# Fitting a helical minibinder to a phage integrase SAM-like domain

A lone histidine sits among the aliphatic and basic side chains of a largely helical site on the target, an N-terminal phage integrase SAM-like domain-containing protein.

Target sequence: MVKKRNPNGSGTVTKRKDGRYQAAVYVPQPDGTRARKYVYGSTWLECDEKRQELVRRDRQNIPTPTRSAKLSEWLPYWLEHFIKPNRKRTTLDKYEMHIRLHLLPVLGSKTLEGVGTADVRRLIATVTKKVSVASAKESHLVLRTALSAAVR

The binder has 69 residues and meets this site with two helices.

Starting design: MSRSRDRRILRRIEILLELLDALLAAEEEGGDLSDEDREAREQRIFEAYSERWDKLIAEEEAEEEDDDE

In silico complex, binder last:
């Protein structure tokens, strides 16, 4: 036996039947698992450069906060590790604003286990009165996305 | 050990997200209602989900009675 095979995962560039190149990269998730992401290129080199960029970012992985962490710890972690590297700057800025101005004042001292229905009602009422229903919907979308990531 | 806790958190978050959806939908649909009618509708929604929440919490407490400290 000369060599072990590398595990199937990030780093393999495969040519698709449609002529595009595809690679899978494993990206860490808040629950400690790894999700598979795909990148594409019209040439092998283009695809491989995208793959290497995602692998390079994976080396900067930070430990995931526990489920008993306060939302004041979870929400900034989620922004830094899931939104900042993967979404447009305008999306990041919008999410950061809703977290800082709307979510943390109501929910920041709560843990994932401690958030209740009254906190949710207070959040909606506070943002609707302070700004608008449209802003409350945006804050809700941000919260939904972050909480879904925390439980998966 | 933490699997039971994770399942409880998931159930709680599902109720909270459904409540968020229901309250926001009521705000959007209630544009023709008076402020009093809107408040009454929102109170009914809140009470329905609070009842589901209280039942879930009671079920979790019954499950925890089997745990040693």
């Amino acid at each position: 036996m000369v060599k072990k095979r590398n595990p199937n995962g990030s780093g393999t560039v495969t040519k698709r039947k449609d002529g595009r190149y595809q690679a899978a990269v494993y990206v860490p998730q808040p629950d400690g698992t790894r999700a598979r992401k795909y990148v594409y290129g019209s040439t092998w080199l283009e695809c491989d450069e995208k793959r290497q960029e995602l692998v390079r970012r994976d080396r900067q992985n930070i430990p995931t906060p526990t489920r008993s962490a306060k939302l004041s710890e979870w929400l900034p972690y989620w922004l830094e590790h899931f939104i900042k590297p993967n979404r447009k700057r305008t999306t990041l800025d919008k999410y950061e604003m809703h977290i800082r101005l709307h979510l943390l004042p109501v929910l920041g001292s709560k843990t994932l286990e401690g958030v209740g229905t009254a906190d949710v009602r207070r959040l909606i009422a506070t943002v609707t009165k302070k700004v608008s229903v449209a802003s409350a919907k945006e804050s809700h979308l941000v919260l939904r996305t972050a909480l879904s990531a925390a439980v998966r | 050990m933490s699997r039971s806790r994770d399942r409880r958190i998931l159930r709680r978050i599902e109720i909270l997200l459904e409540l968020l959806d229901a309250l926001l939908a009521a705000e959007e649909e209630g544009g023709d209602l008076s402020d009093e009618d809107r408040e009454a509708r929102e109170q009914r929604i809140f009470e329905a989900y609070s009842e589901r929440w209280d039942k879930l919490i009671a079920e979790e407490e019954a499950e925890e009675e089997d745990d040693d400290e």

Every structure and binding outcome here is a computed prediction, and none comes from an experiment. Each mutant is compared with the template, meaning the best design so far. Swaps are always in the binder. Residues numbered above 100, including that histidine, His140, belong to the target, and lower-numbered target residues are identified as such.

## 1. L19F

Problem: Leu19, on the binder's first helix, rests against the target's Thr117 and Val120. What happens when L19F puts an aromatic ring there?

Solution: The mutant is inferior by the score and is set aside. Phe19 touches the same pair, but the binder shifts. Some contacts form elsewhere, while Leu16 leaves Val120, Leu20 leaves Ile124 and Asp21 loses its hydrogen bond to His140. The ring probably needs more room than this position offers.

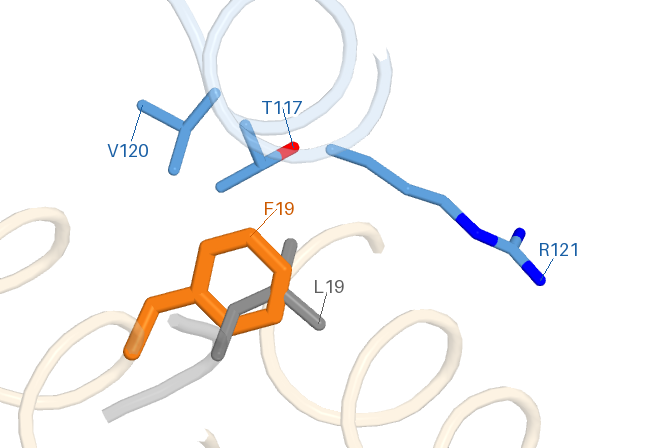
L19F with Thr117, Val120 and Arg121, showing the old side chain in gray, the new one in orange and target residues in blue. Each close-up shows one of several predicted models, with close polar atoms joined by dashes; a bond that most other predictions lack is treated as absent in the text.

## 2. D6W/L16T

Problem: On the first helix, Asp6 has no steady partner, while Leu16 lies across Val115, Gly116, Thr117 and Val120. How does D6W/L16T fare?

Solution: By the score it is far inferior, and no reliable binding arrangement emerges. Short, polar threonine probably cannot cover the patch that leucine does, although the tryptophan may also contribute.

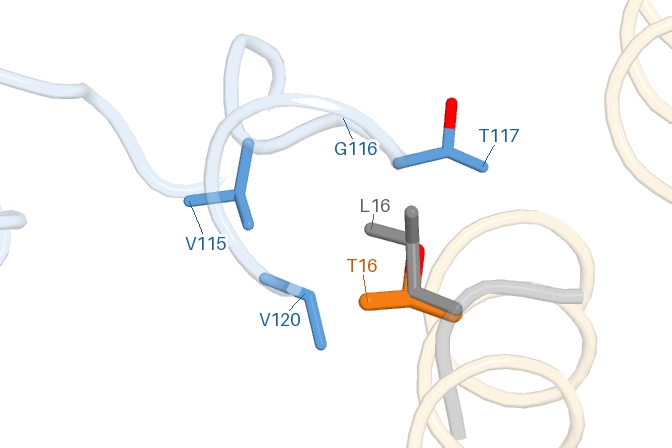
L16T beside the target's Val115, Gly116, Thr117 and Val120.

## 3. L16Q/E39L

Problem: L16Q/E39L offers Leu16's patch a longer polar side chain and replaces Glu39, which grazes Arg121 from the second helix. What follows?

Solution: The result is far inferior to the template, and the binder cannot be placed with confidence. Both polar replacements suggest that position 16 needs a hydrophobic side chain, though neither is tested alone.

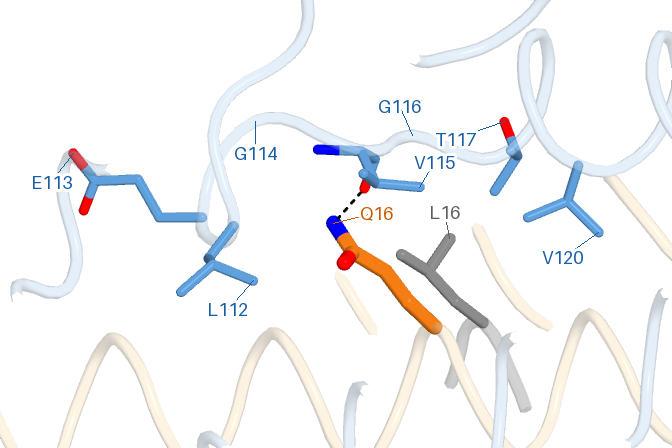
L16Q with the target's Leu112 through Thr117 and Val120.

## 4. I13E

Problem: Ile13, a helical turn before Leu16, leans on Leu147. How does the charge introduced by I13E affect the design?

Solution: This single swap scores as far inferior and leaves no dependable model of the complex. A carboxylate pressed against leucine would give up water without gaining a compensating partner, which is the likely cost.

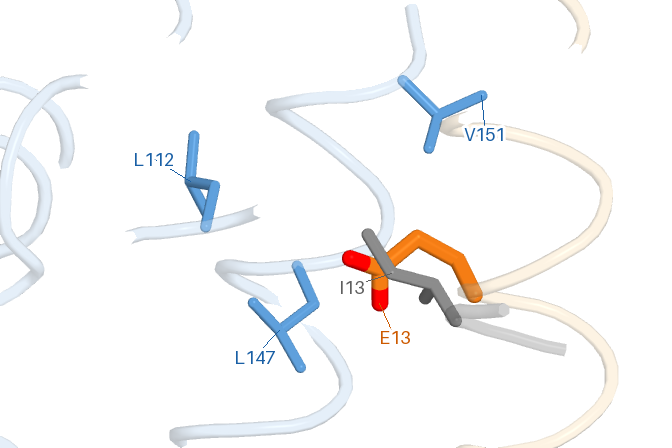
I13E near the target's Leu112, Leu147 and Val151.

## 5. L19E/L24E

Problem: Leu19 touches Thr117 and Val120, and Leu24, further along the first helix, meets Ile124, Ala136, Lys137 and His140. What does L19E/L24E do at a site with several basic residues?

Solution: It yields a far inferior mutant whose placement is uncertain. Nearby positive charge apparently cannot repay the loss of nonpolar packing, but the two swaps cannot be judged separately.

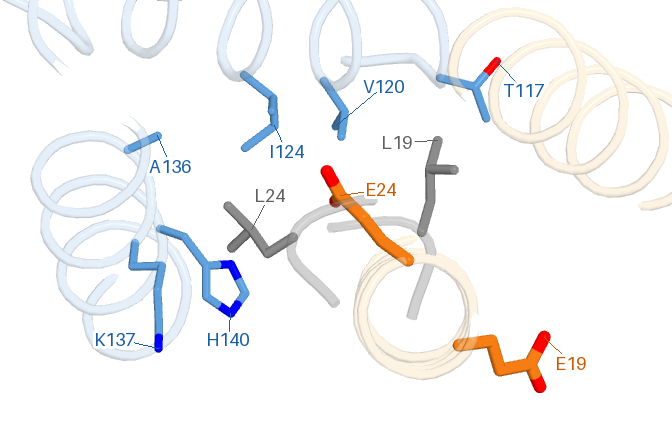
L19E/L24E laid onto the template's pose, with the target's Thr117, Val120, Ile124, Ala136, Lys137 and His140.

## 6. L17F

Problem: Leu17, in the middle of the first helix, contacts Arg144. How does the larger side chain of L17F fare?

Solution: The mutant is far superior by the score and becomes the template. Phe17 keeps Arg144 and also reaches His140 and Leu147. Elsewhere, Arg8 forms a salt bridge with Glu113, and Ile9 meets Leu112. The broad ring probably helps by spanning successive turns of one target helix.

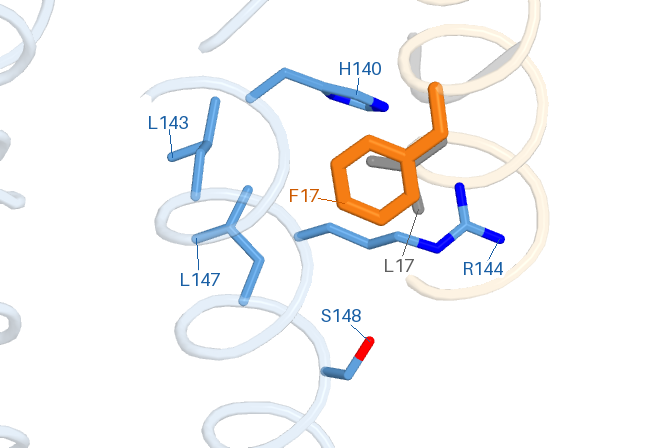
L17F with the target's His140, Leu143, Arg144, Leu147 and Ser148.

## 7. R5S/L19F

Problem: Arg5, early in the first helix, pairs with Glu113 but also lies against the like-charged Arg67 of the target. Leu19 still touches Thr117 and Val120. What comes of R5S/L19F?

Solution: The score places it far inferior to the new template. Ser5 has no steady contact. Phe19 adds Arg121 and Ser50 bonds to Thr117, but Leu23 loses Arg121 and Arg8 loses Glu113. Since L19F was unfavorable alone, crowding plausibly explains part of the decline.

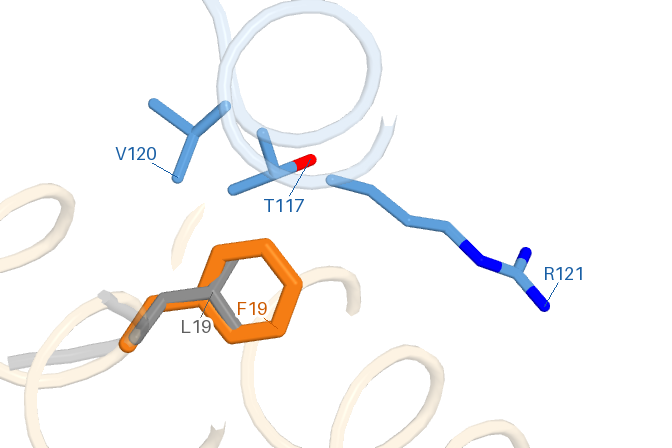
L19F beside the target's Thr117, Val120 and Arg121.

## 8. L24S/F46Y

Problem: Leu24 sits among Ile124, Ala136, Lys137 and His140, while Phe46 on the second helix covers Thr117, Ala118 and Arg121. What if L24S/F46Y puts a hydroxyl at each position?

Solution: The pair proves inferior. Tyr46 retains the ring's contacts and adds a hydrogen bond to the Ala118 backbone, whereas Ser24 keeps only Lys137. Phe17 also slips off Leu147. Lost packing around position 24 is the likelier cause, though it is not isolated.

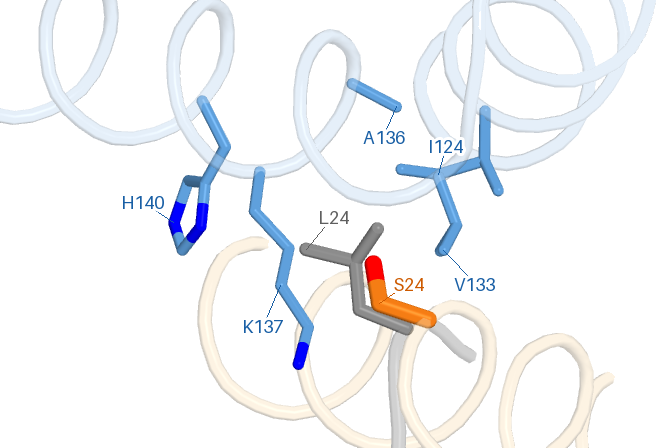
L24S with the target's Ile124, Val133, Ala136, Lys137 and His140.

## 9. L24Q/W53F

Problem: L24Q/W53F changes the same leucine and shrinks Trp53, which lies over Gly116 and Thr117 from the second helix. Where does this mutant stand?

Solution: It is far inferior by the score. Phe53 keeps both partners, but Gln24 touches only Lys137. Despite new contacts elsewhere, Ile9 loses Leu112 and Val151, and Leu16 loses Val120. Either swap may be loosening the first helix's fit.

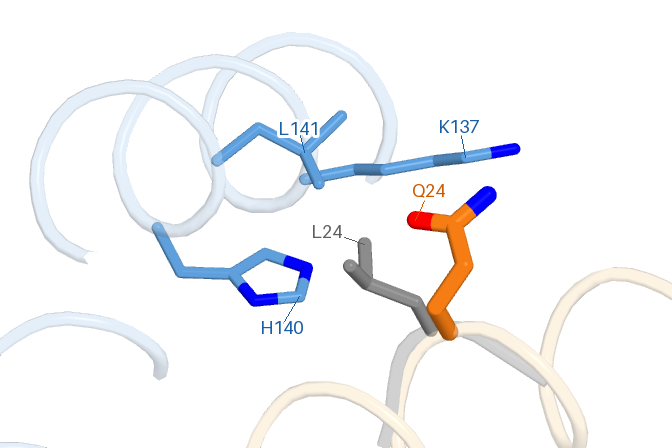
L24Q with the target's Lys137, His140 and Leu141, the old binder laid onto the new pose.

## 10. L19D

Problem: L19D places a short acidic side chain where Leu19 meets Thr117 and Val120. What is the effect?

Solution: A far inferior mutant results, with no trustworthy placement on the target. Together with the phenylalanine and glutamate mutants, this suggests that position 19 needs a nonpolar side chain of moderate size.

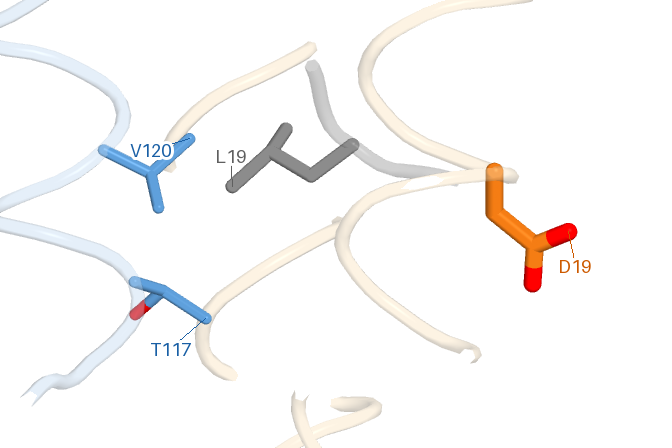
L19D laid onto the template's pose, beside the target's Thr117 and Val120.

## 11. I9D/L24Q

Problem: Ile9 contacts Leu112, Glu113 and Val151, and toward the other end of the first helix Leu24 occupies its patch by Ile124 and His140. How does I9D/L24Q compare?

Solution: It scores as far inferior, and the modelled complex is too uncertain to read contacts from. Removing hydrophobic packing at both ends probably unseats the helix, although each swap's share is unknown.

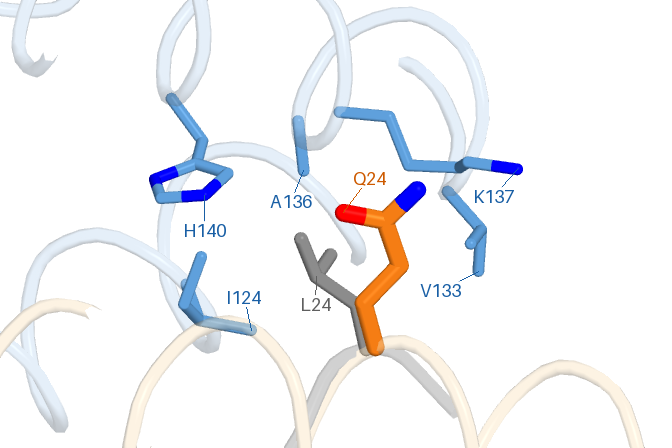
L24Q laid onto the template's pose, with the target's Ile124, Val133, Ala136, Lys137 and His140.

## 12. R5Q/I13F

Problem: Arg5 lies between the target's Arg67 and Glu113, and Ile13 touches Leu147. What does R5Q/I13F bring?

Solution: This mutant is superior by the score, and both swaps join the template. Phe13 reaches Leu112 and Val151 as well as Leu147. Gln5 still touches the target's Arg67, now without a like charge, though the salt bridges from positions 5 and 8 to Glu113 disappear. Fuller hydrophobic packing, reduced repulsion or both could explain the gain.

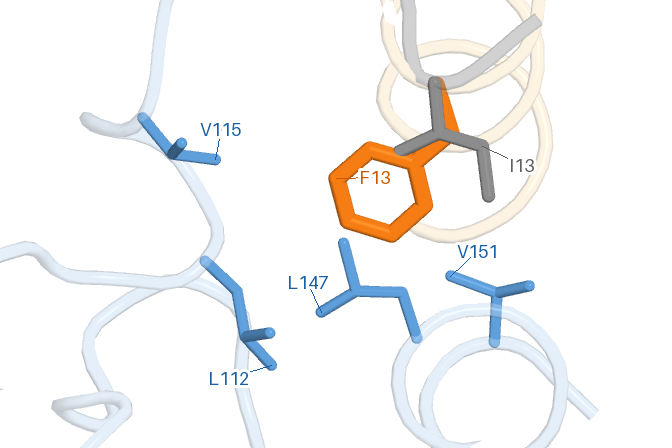
I13F among the target's Leu112, Val115, Leu147 and Val151.

## 13. E28L/F46L

Problem: Glu28, late in the first helix, touches Val133 and forms a salt bridge with Lys137. Phe46 covers Thr117, Ala118 and Arg121. How do the two leucines of E28L/F46L perform?

Solution: By the score, the mutant is far inferior. Leu28 retains only Val133, Leu46 retains only Arg121, and Gln43 loses its hydrogen bond to Arg121. The missing charge pair and the reduced coverage by the second helix are both plausible causes.

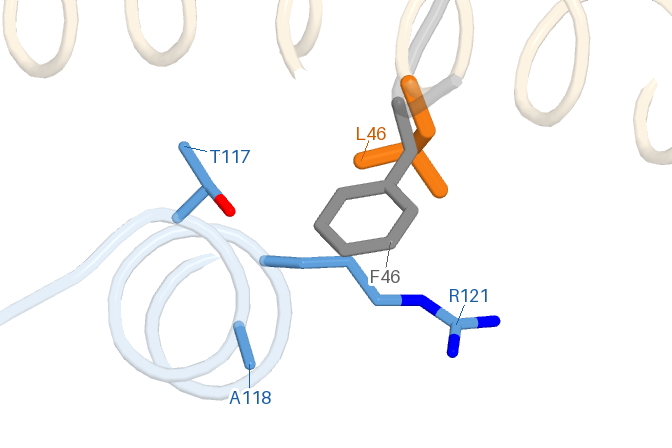
F46L beside the target's Thr117, Ala118 and Arg121.

## 14. L10M/E27L

Problem: On the first helix, Leu10 just brushes Val151, and Glu27 rests on Thr128 and Val133. What does L10M/E27L change?

Solution: The score is about level, so the template stays. Met10 settles against Val151 and Leu27 keeps only Val133, while Glu28 leaves Val133 and Glu42 loses its salt bridge with Arg121. Small gains and losses may cancel.

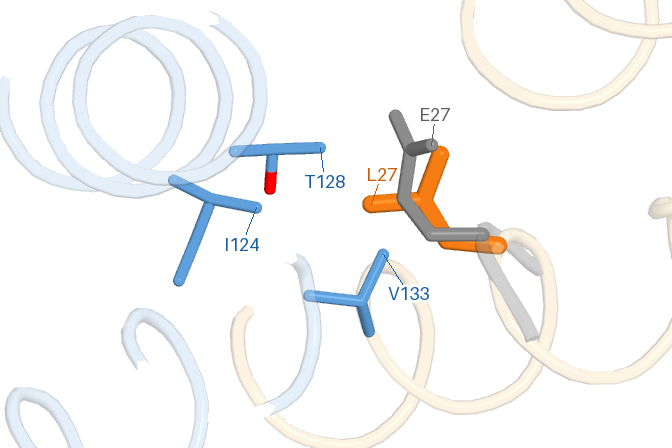
E27L near the target's Ile124, Thr128 and Val133.

## 15. D6R/L10A

Problem: Asp6 and Leu10 each make only glancing contact with Val151. What happens when D6R/L10A reverses the charge of one and shortens the other?

Solution: The combination is superior and is carried forward as the template. Both Arg6 and Ala10 now lie against Val151, and the binder's Met1 meets the target's Pro65. Alanine may let this end of the helix nestle closer while arginine supplies reach, but neither can be credited alone.

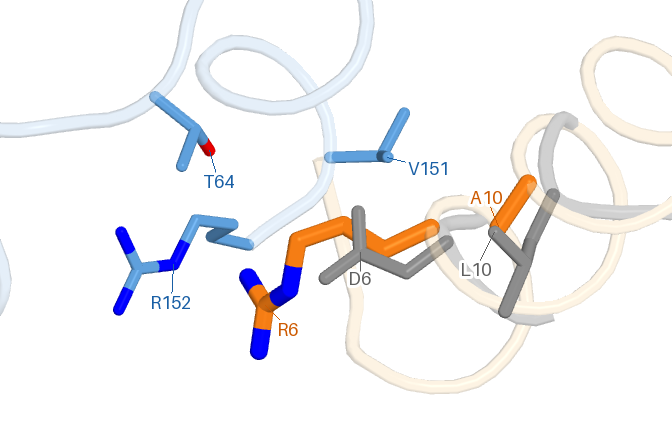
D6R/L10A with the target's Thr64, Val151 and Arg152.

## 16. L23V

Problem: Leu23, on the first helix, lies along Arg121. How does the smaller, still nonpolar side chain of L23V fare?

Solution: Valine is inferior by the score. It merely grazes Ile124, while Leu19 loses Val120 and Glu42 loses its salt bridge with Arg121. Leucine's length probably helps hold that arginine in place, and valine is also generally less suited to helices.

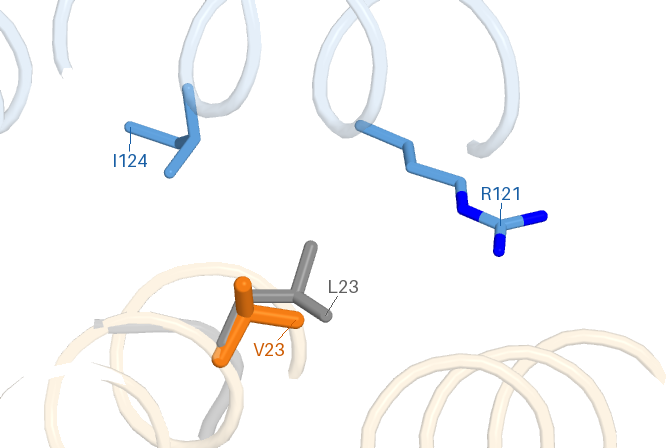
L23V beside the target's Arg121 and Ile124.

## 17. L24I

Problem: Leu24 contacts Ile124, Ala136, Lys137 and His140. Does moving its branch point with L24I matter?

Solution: Mutant and template are roughly equal by the score, and leucine stays. Ile24 keeps every partner except Ala136, and Glu28 no longer packs against Lys137. This position seems to tolerate a new shape when size and nonpolar character are preserved.

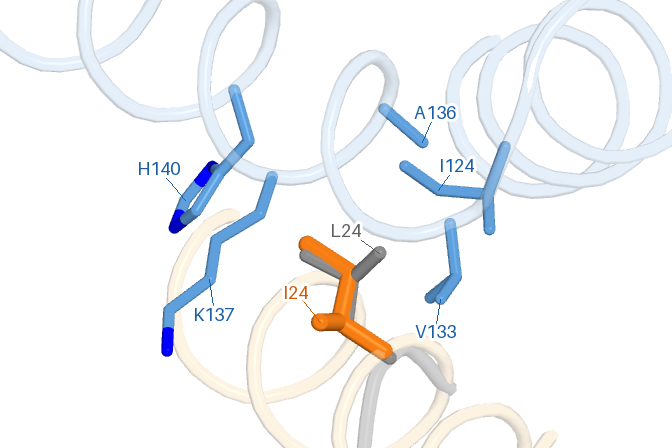
L24I with the target's Ile124, Val133, Ala136, Lys137 and His140.

## 18. L24I/S50T

Problem: L24I/S50T repeats that swap and alters Ser50, which lightly touches Thr117 from the second helix. What does the pairing do?

Solution: It scores about on a par with the template and is not adopted. Ile24 behaves as before, and Thr50 forms a hydrogen bond to Thr117. The bond brings no evident benefit over L24I alone, perhaps because it replaces similar bonds to water.

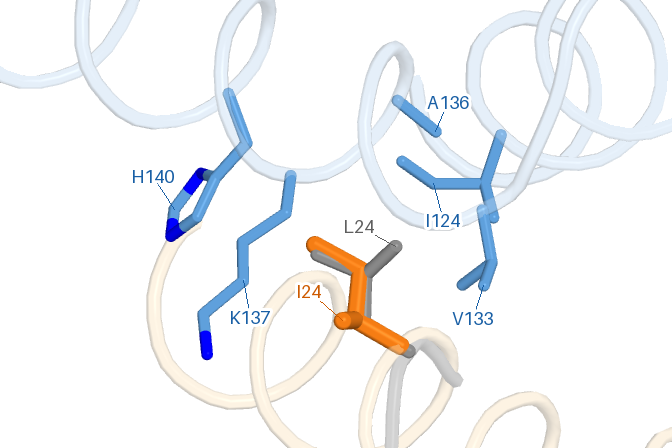
L24I in the double mutant, with the target's Ile124, Val133, Ala136, Lys137 and His140.

## 19. E60N

Problem: Glu60, late in the second helix, has no steady target contact. What does removing its charge with E60N do?

Solution: The score is essentially unchanged, and the template is retained. Asn60 likewise finds no partner. Near the target's Arg67, the binder's Glu64 gains a salt bridge and Arg8 no longer brings a like charge close, but these changes do not explain the level result.

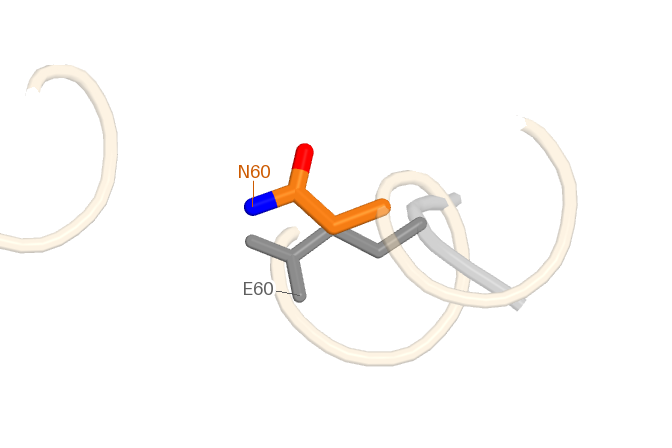
E60N, with no target residue close enough to be drawn.

## The resulting design

The best design overall is mutant 15, which carries R5Q/D6R/L10A/I13F/L17F. It is far superior to the starting design by the score, and its interface is predicted with confidence.

Final sequence: MSRSQRRRIARRFEILFELLDALLAAEEEGGDLSDEDREAREQRIFEAYSERWDKLIAEEEAEEEDDDE

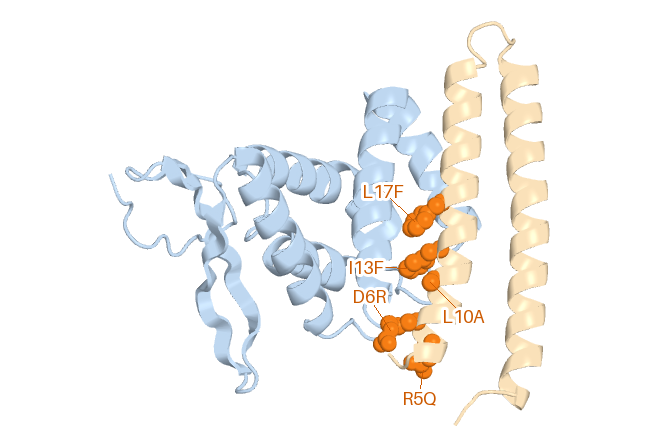
The final complex, with the target in pale blue, the binder in pale orange and side chains that differ from the start as orange spheres.

## What this target wants from a binder

The predictions favor a continuous hydrophobic stripe along the first helix, built on positions 9, 13, 16, 17, 19, 20, 23 and 24. The clearest gain comes from phenylalanine at 17, spanning His140, Arg144 and Leu147. Phenylalanine at 13 is favored in combination with glutamine at 5, as is arginine at 6 with alanine at 10. Leucine is the best of the side chains tried at 16, 19 and 23, while position 24 accepts leucine or isoleucine.

Around this stripe, the favored model pairs Asp21 with His140 and Arg144, Glu28 with Lys137, and Glu42 and Gln43 with Arg121. Phe46 and Trp53 cover the region around Thr117. None of these supporting residues is tested alone.

The predictions argue against acidic side chains at 13 or 19, a bulky ring at 19 and a shorter side chain at 23. Paired swaps also caution against polar residues at 9, 16 and 24. Added hydrogen bonds on the second helix show no sign of improving predicted binding, so well-fitted nonpolar packing comes first.